Mutating a nanobody against a bacterial acyl-CoA thioesterase

The target is an acyl-CoA thioesterase from a Clostridiales bacterium: MFVSETRIHVRYADTDRMGIAHHSNYAVWFEEARTEFMAGLGYSYGRVEDEGVLLPLTDLCCSFKKPARYEQTLVVRVKAVRATCVRLRFHYEVVDAADNALVATGTTDHAWTDRALRPVNVMKLRPEIYRALKDCMREEA

The starting binder is a nanobody (VHH) of 114 residues: DVQLQESGGGLVQAGGSLRLSCAASGSLSDFYAVGWWRQAPGKEREFVARITRNGDIKLADSVKGRFTISIDSAENTLALQMNRLKPEDTAVYYCFAASYYDYWGQGTQVTVSS

The site comprises target helix residues E32, T35, E36, A39 and G40, a loop from G42 to S44, and a further helical stretch bearing Y45, G46, R47, E49 and D50. Target F2, E5 and T6 complete it. The nanobody meets this surface with Y32 in CDR1, with R50, R53 and D56 in CDR2, and with Y100, Y101 and D102 in CDR3. Numbering is sequential along each chain and follows no antibody scheme.

All structures and effects on binding here are computed predictions, not measurements. Each variant is made from and compared with the baseline, the best design so far.

Variant 1. D102Q removes the charge of a CDR3 aspartate that forms a salt bridge with target R47 and a hydrogen bond with target S44. The variant is predicted to lose much of its affinity and is set aside. It cannot be placed reliably on the target. Glutamine is longer and neutral, so the loss of charge pairing with R47 is a likely cause.

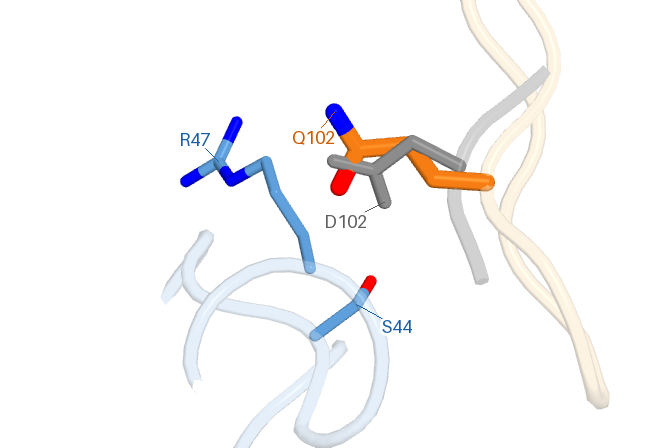
D102Q is overlaid on the earlier pose, with the old side chain gray, the new one orange, and target S44 and R47 blue. Only one of the repeated predictions is pictured each time, with dashes for its possible hydrogen bonds; the discussion ignores those that don't recur across predictions.

Variant 2. Y32L replaces the CDR1 tyrosine that lies against target T35, E36 and A39. Here the mutation sharply lowers predicted binding, and Y32 stays. No dependable binding orientation emerges. Leucine is hydrophobic, but it probably cannot cover the helix as a broad, flat ring does.

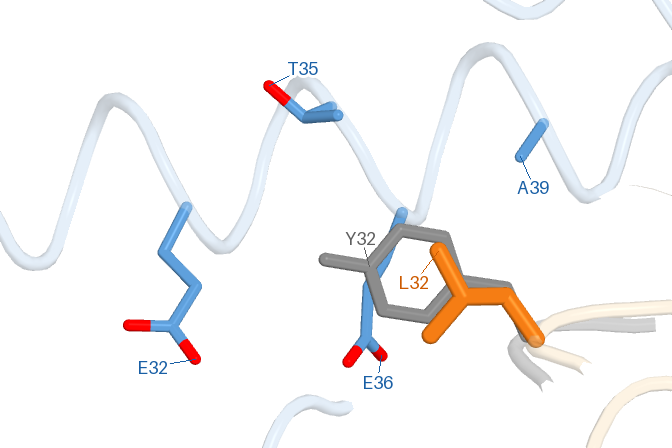
Y32L is shown with target E32, T35, E36 and A39.

Variant 3. R53F puts an aromatic ring in place of the CDR2 arginine that forms a salt bridge with target E36. Interaction with the target is expected to be strongly disfavoured, so the baseline stands. The binder's position becomes uncertain. Phenylalanine offers a carboxylate neither positive charge nor a hydrogen bond donor, which plausibly explains the loss.

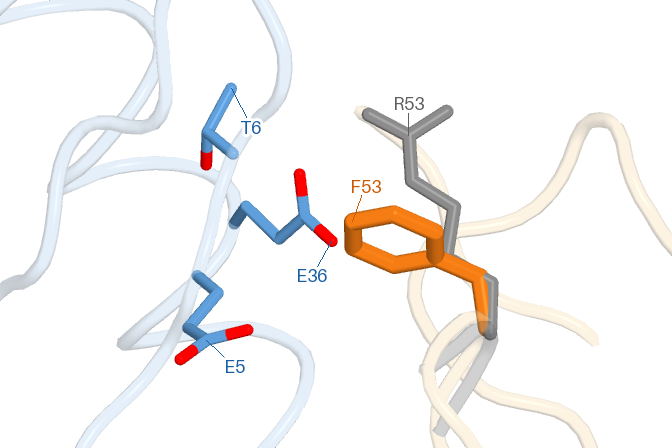
R53F is overlaid on the earlier pose beside target E5, T6 and E36.

Variant 4. A98I enlarges a CDR3 alanine that only grazes target A39. With isoleucine in place, the binder is predicted to outbind the baseline by a wide margin, and the mutation is carried forward. I98 rests against target A39, G42 and S44, probably filling space that alanine leaves empty where the helix turns into the loop. Elsewhere, binder N54 gains a hydrogen bond to the backbone of target E5, binder Y100 gains a backbone-to-backbone bond with target Y45, and binder Y101 reaches target D50. Binder D102 loses its hydrogen bond to target S44.

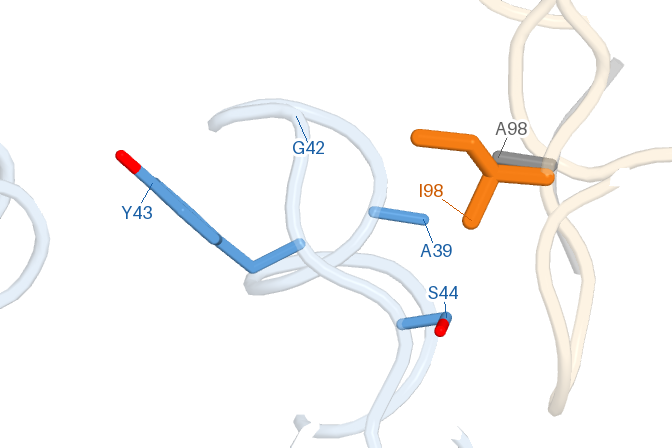
A98I is shown with target A39, G42, Y43 and S44.

Variant 5. S29L changes a CDR1 serine that has no lasting contact with the target. Computed affinity is about level, and the mutation is not adopted. Leucine finds no steady partner either, suggesting that added hydrophobic surface does little this far from the target.

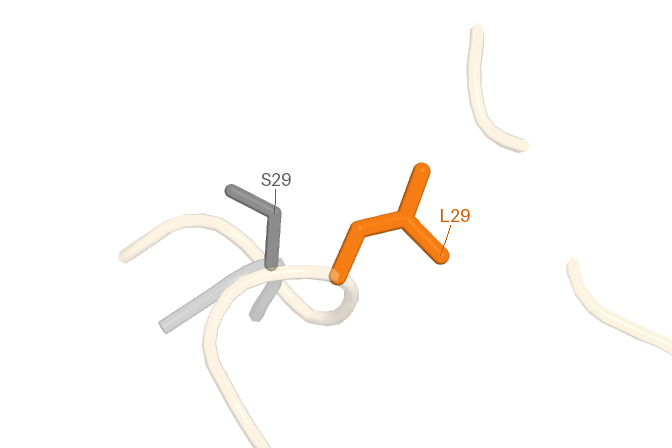
S29L is shown, with no target residue near enough to be drawn.

Variant 6. Y32V puts a short, branched side chain where the binder's tyrosine covers target T35, E36 and A39. Introduced into this binder, it is a large setback for predicted binding and is dropped. The modelled complex is too uncertain to assign contacts. Valine probably lacks the reach to span this turn of helix.

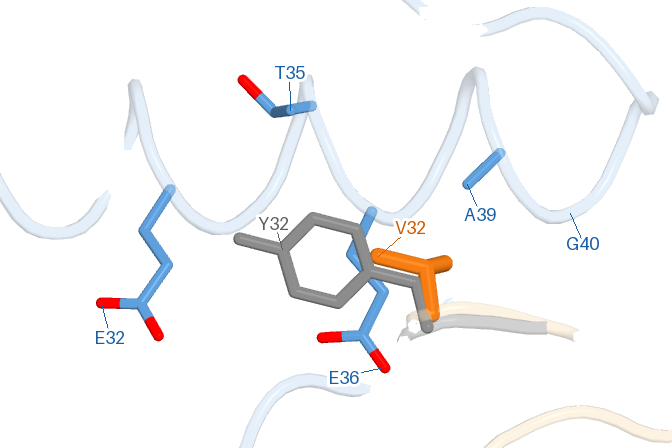
Y32V is overlaid on the earlier pose beside target E32, T35, E36, A39 and G40.

Variant 7. S99N alters a CDR3 serine that brushes target A39 and S44. The variant is predicted to keep roughly the same affinity, and the baseline retains serine. Asparagine lightly touches the same residues and target T35. Neither side chain engages firmly, which may be why the exchange matters little.

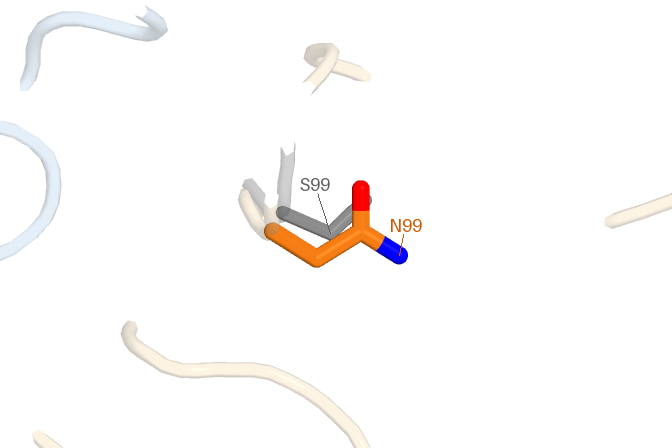
S99N is shown, with no target residue within drawing range.

Variant 8. Y32I substitutes isoleucine for the CDR1 ring that rests on target T35, E36 and A39. Here the mutation greatly lowers computed binding and is discarded. The binder has no well-defined placement. Taken with leucine and valine, this suggests that hydrophobicity alone cannot replace tyrosine.

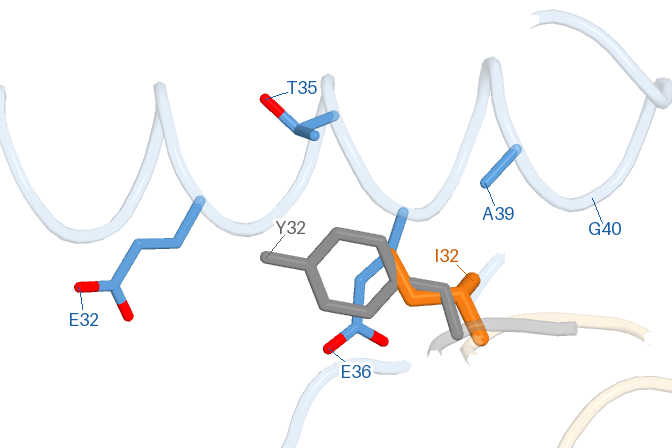
Y32I is shown with target E32, T35, E36, A39 and G40.

Variant 9. N54S shortens the CDR2 asparagine that hydrogen bonds to the backbone of target E5. Interaction with the target is expected to be favoured, and N54S joins A98I in the baseline. Serine only skims E5, and binder Y101 loses its contact with target D50. These contacts do not explain the gain, but they show that a modelled hydrogen bond can be dispensable.

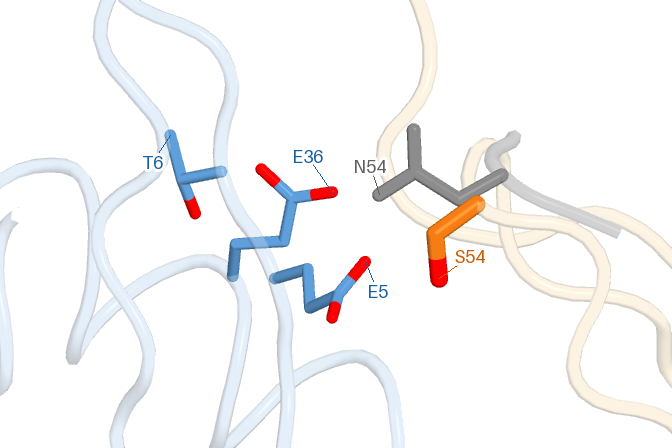
N54S is shown with target E5, T6 and E36.

Variant 10. D56E adds a methylene group to the CDR2 aspartate that sits against target F2. With glutamate in place, the binder is predicted to underperform the baseline, so D56 stays. The contact with F2 persists and the charge is unchanged, leaving no clear cause. The longer, more flexible side chain may cost more to hold in place.

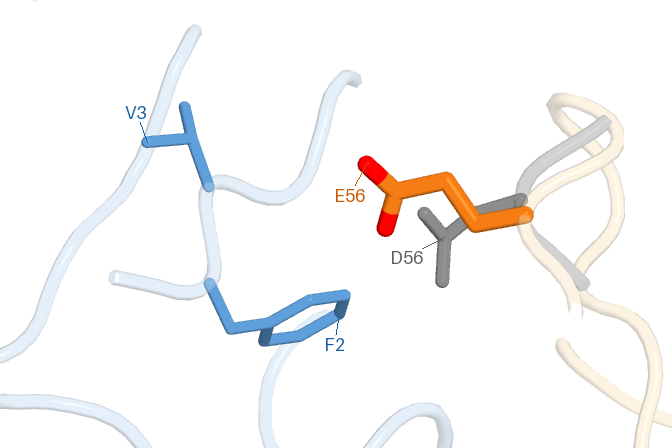
D56E is shown with target F2 and V3.

Variant 11. Y101L replaces a CDR3 tyrosine that lies over target G46. Computed affinity goes down, and the mutation is not kept. Leucine still meets G46, but neighbouring binder Y100 loses its backbone hydrogen bond with target Y45. Glycine leaves the main chain exposed to a flat ring, and that fit may help hold CDR3 in position.

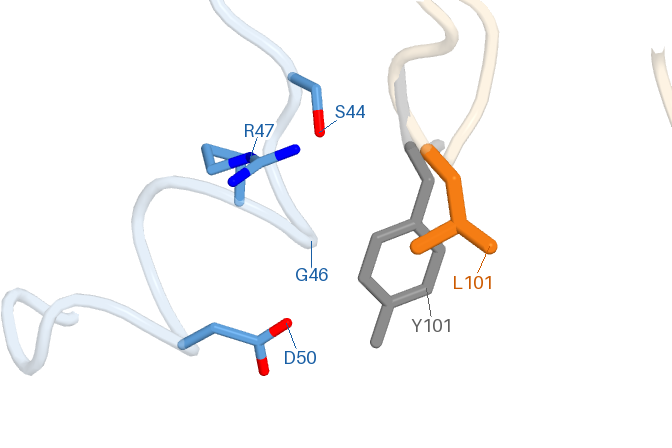
Y101L is shown with target S44, G46, R47 and D50.

Variant 12. Y100R changes a CDR3 tyrosine that nestles against target Y45 and G46, bonds to both backbone to backbone, and hydrogen bonds to target E49. The mutation is a roughly neutral change for predicted binding, and the baseline keeps tyrosine. Arginine preserves the backbone bonds and forms a salt bridge with E49, which probably offsets the lost ring packing.

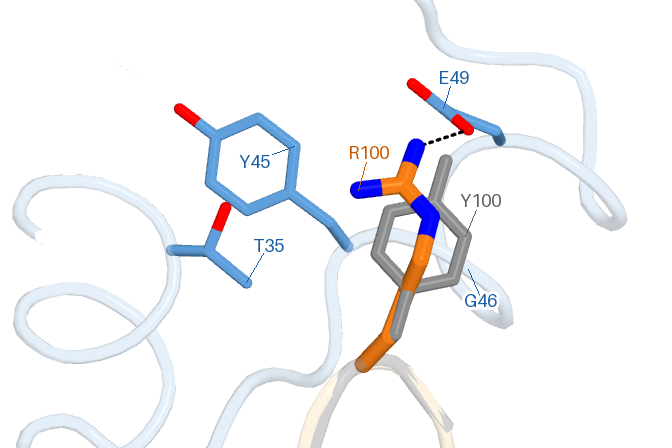
Y100R is shown with target T35, Y45, G46 and E49.

Variant 13. S54P introduces proline at the CDR2 serine that lightly touches target E5. The variant is predicted to lose affinity, so serine remains. Proline grazes target E5 and E36, while binder D56 loses its contact with target F2. Proline restricts the backbone more than serine or asparagine does, and may bend the loop unfavourably.

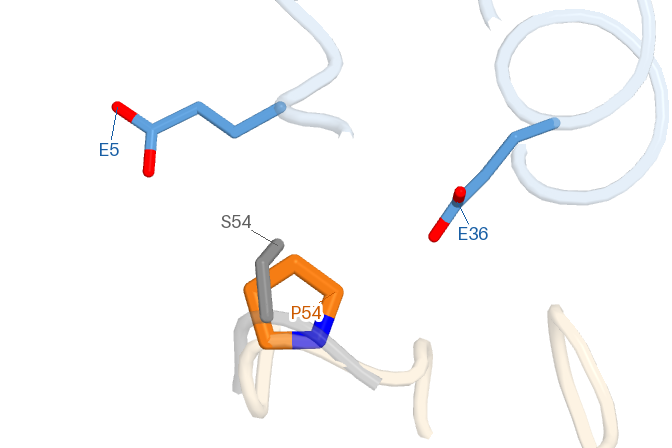
S54P is shown with target E5 and E36.

Variant 14. Y32V, now on the baseline containing N54S, removes the ring that covers target T35, E36 and A39. Here it again lowers predicted binding steeply and is rejected. No reliable arrangement of the complex results. The change in CDR2 apparently does not relieve the dependence on this CDR1 side chain.

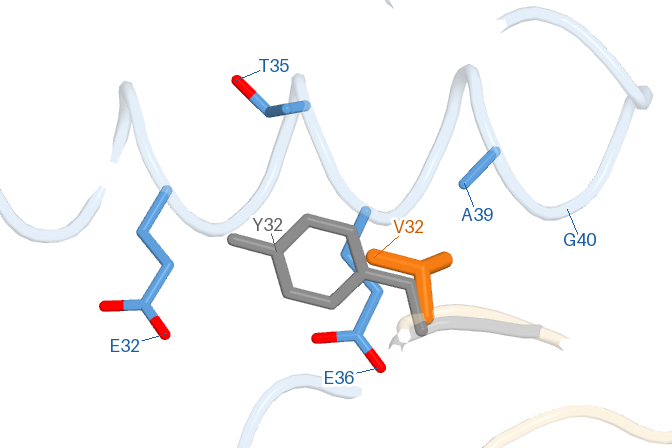
Y32V is superimposed on the earlier pose near target E32, T35, E36, A39 and G40.

Variant 15. R50K exchanges one basic residue for another in CDR2, where arginine hydrogen bonds to the backbone of target G40. Interaction is expected to be strongly disfavoured, and R50 is retained. Lysine also bonds to G40, so the contacts do not account for the loss. Arginine's flat guanidinium group may fit the end of the helix better than lysine's compact amine.

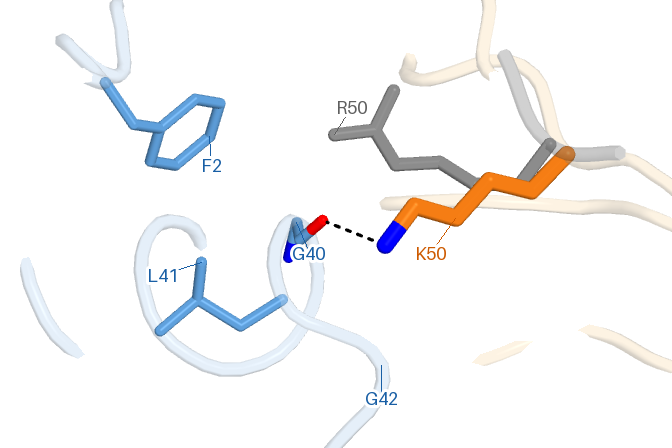
R50K is shown with target F2, G40, L41 and G42.

Variant 16. Y32N places a small amide where the CDR1 tyrosine meets target T35, E36 and A39. With asparagine in place, the binder is predicted to fall far short of the baseline, which stands. N32 contacts E36 and A39 but no longer T35. Binder A33 and R50 settle against target A39 and G40, respectively, binder D102 gains a backbone hydrogen bond with target S44, and binder D56 leaves target F2. The added contacts apparently cannot make up for the missing ring.

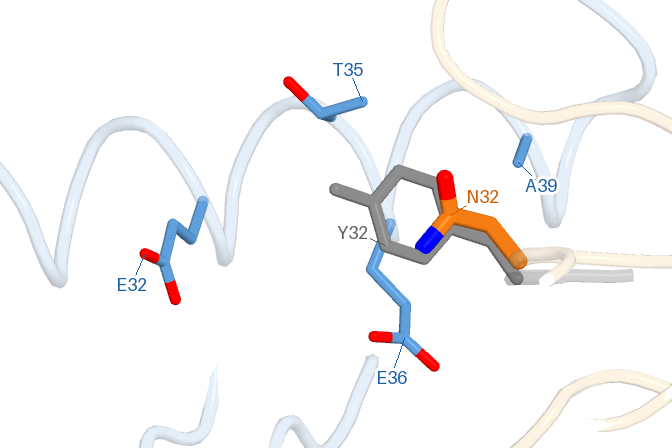
Y32N is shown with target E32, T35, E36 and A39.

Variant 17. Y32K brings a long, positive side chain to the CDR1 position where tyrosine contacts target T35, E36 and A39. Computed affinity falls sharply, and the mutation is left out. Lysine reaches the same residues but forms no salt bridge with E36. Binder A33, R50 and D102 gain the same contacts as with Y32N. Touching the same partners is evidently insufficient, perhaps because a flexible chain lacks the ring's rigid surface.

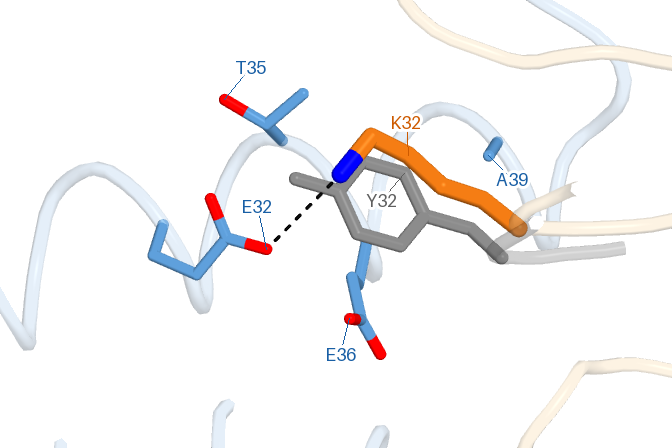
Y32K is shown with target E32, T35, E36 and A39.

Variant 18. Y100E puts an acid in place of the CDR3 tyrosine that hydrogen bonds to target E49 and holds target Y45 and G46 through packing and backbone bonds. The mutation is a setback for predicted binding and is not adopted. Glutamate keeps only the backbone bond with G46, although binder Y101 gains contact with target D50 and binder D102 gains a backbone bond with target S44. Repulsion from E49 is a likely cause, since tyrosine and arginine can both pair with that carboxylate.

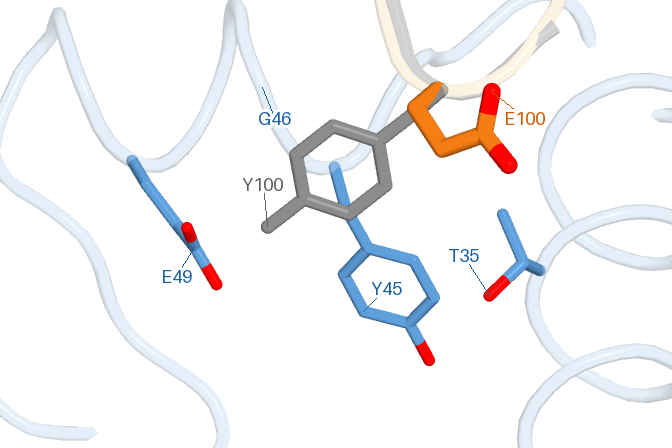
Y100E is shown with target T35, Y45, G46 and E49.

The best design overall carries A98I and N54S and is predicted to bind far better than the starting nanobody: DVQLQESGGGLVQAGGSLRLSCAASGSLSDFYAVGWWRQAPGKEREFVARITRSGDIKLADSVKGRFTISIDSAENTLALQMNRLKPEDTAVYYCFAISYYDYWGQGTQVTVSS

Its interface is modelled with confidence, and in this model binder D102 again hydrogen bonds to target S44 while pairing with target R47.

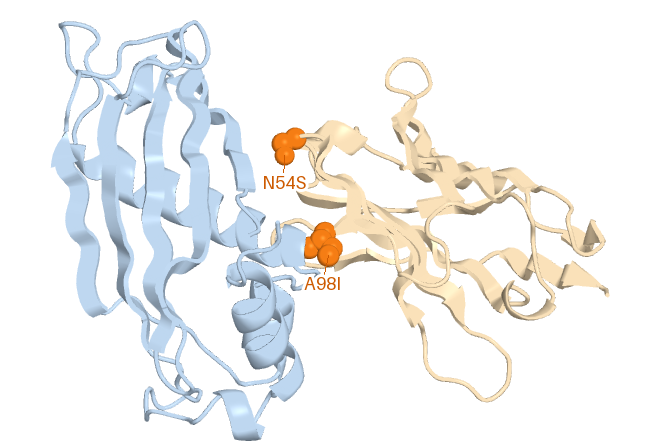
The final complex is shown with the target pale blue, the binder pale orange, and the side chains changed by A98I and N54S as orange spheres.

Against this target, the predictions favour a binder that covers the helix around target A39 and the adjoining loop. Binder position 32 calls for tyrosine over aliphatic, amide or lysine side chains, although other aromatics are untested. Position 98 benefits from the hydrophobic bulk of isoleucine. Around this packing, the models favour specific polar partners: binder R50 for the backbone of target G40, binder R53 for target E36, and binder D102 for target R47.

Binder position 100 accepts tyrosine or arginine, each of which engages target E49 and preserves the backbone bonds to target Y45 and G46. The predictions also prefer tyrosine at binder position 101, serine at 54 and aspartate at 56, while positions 29 and 99 tolerate the mutations tried. They argue against an acid at 100, proline at 54 and removal of the salt bridges, and against assuming that exchanges of like charge, such as R50K and D56E, are harmless.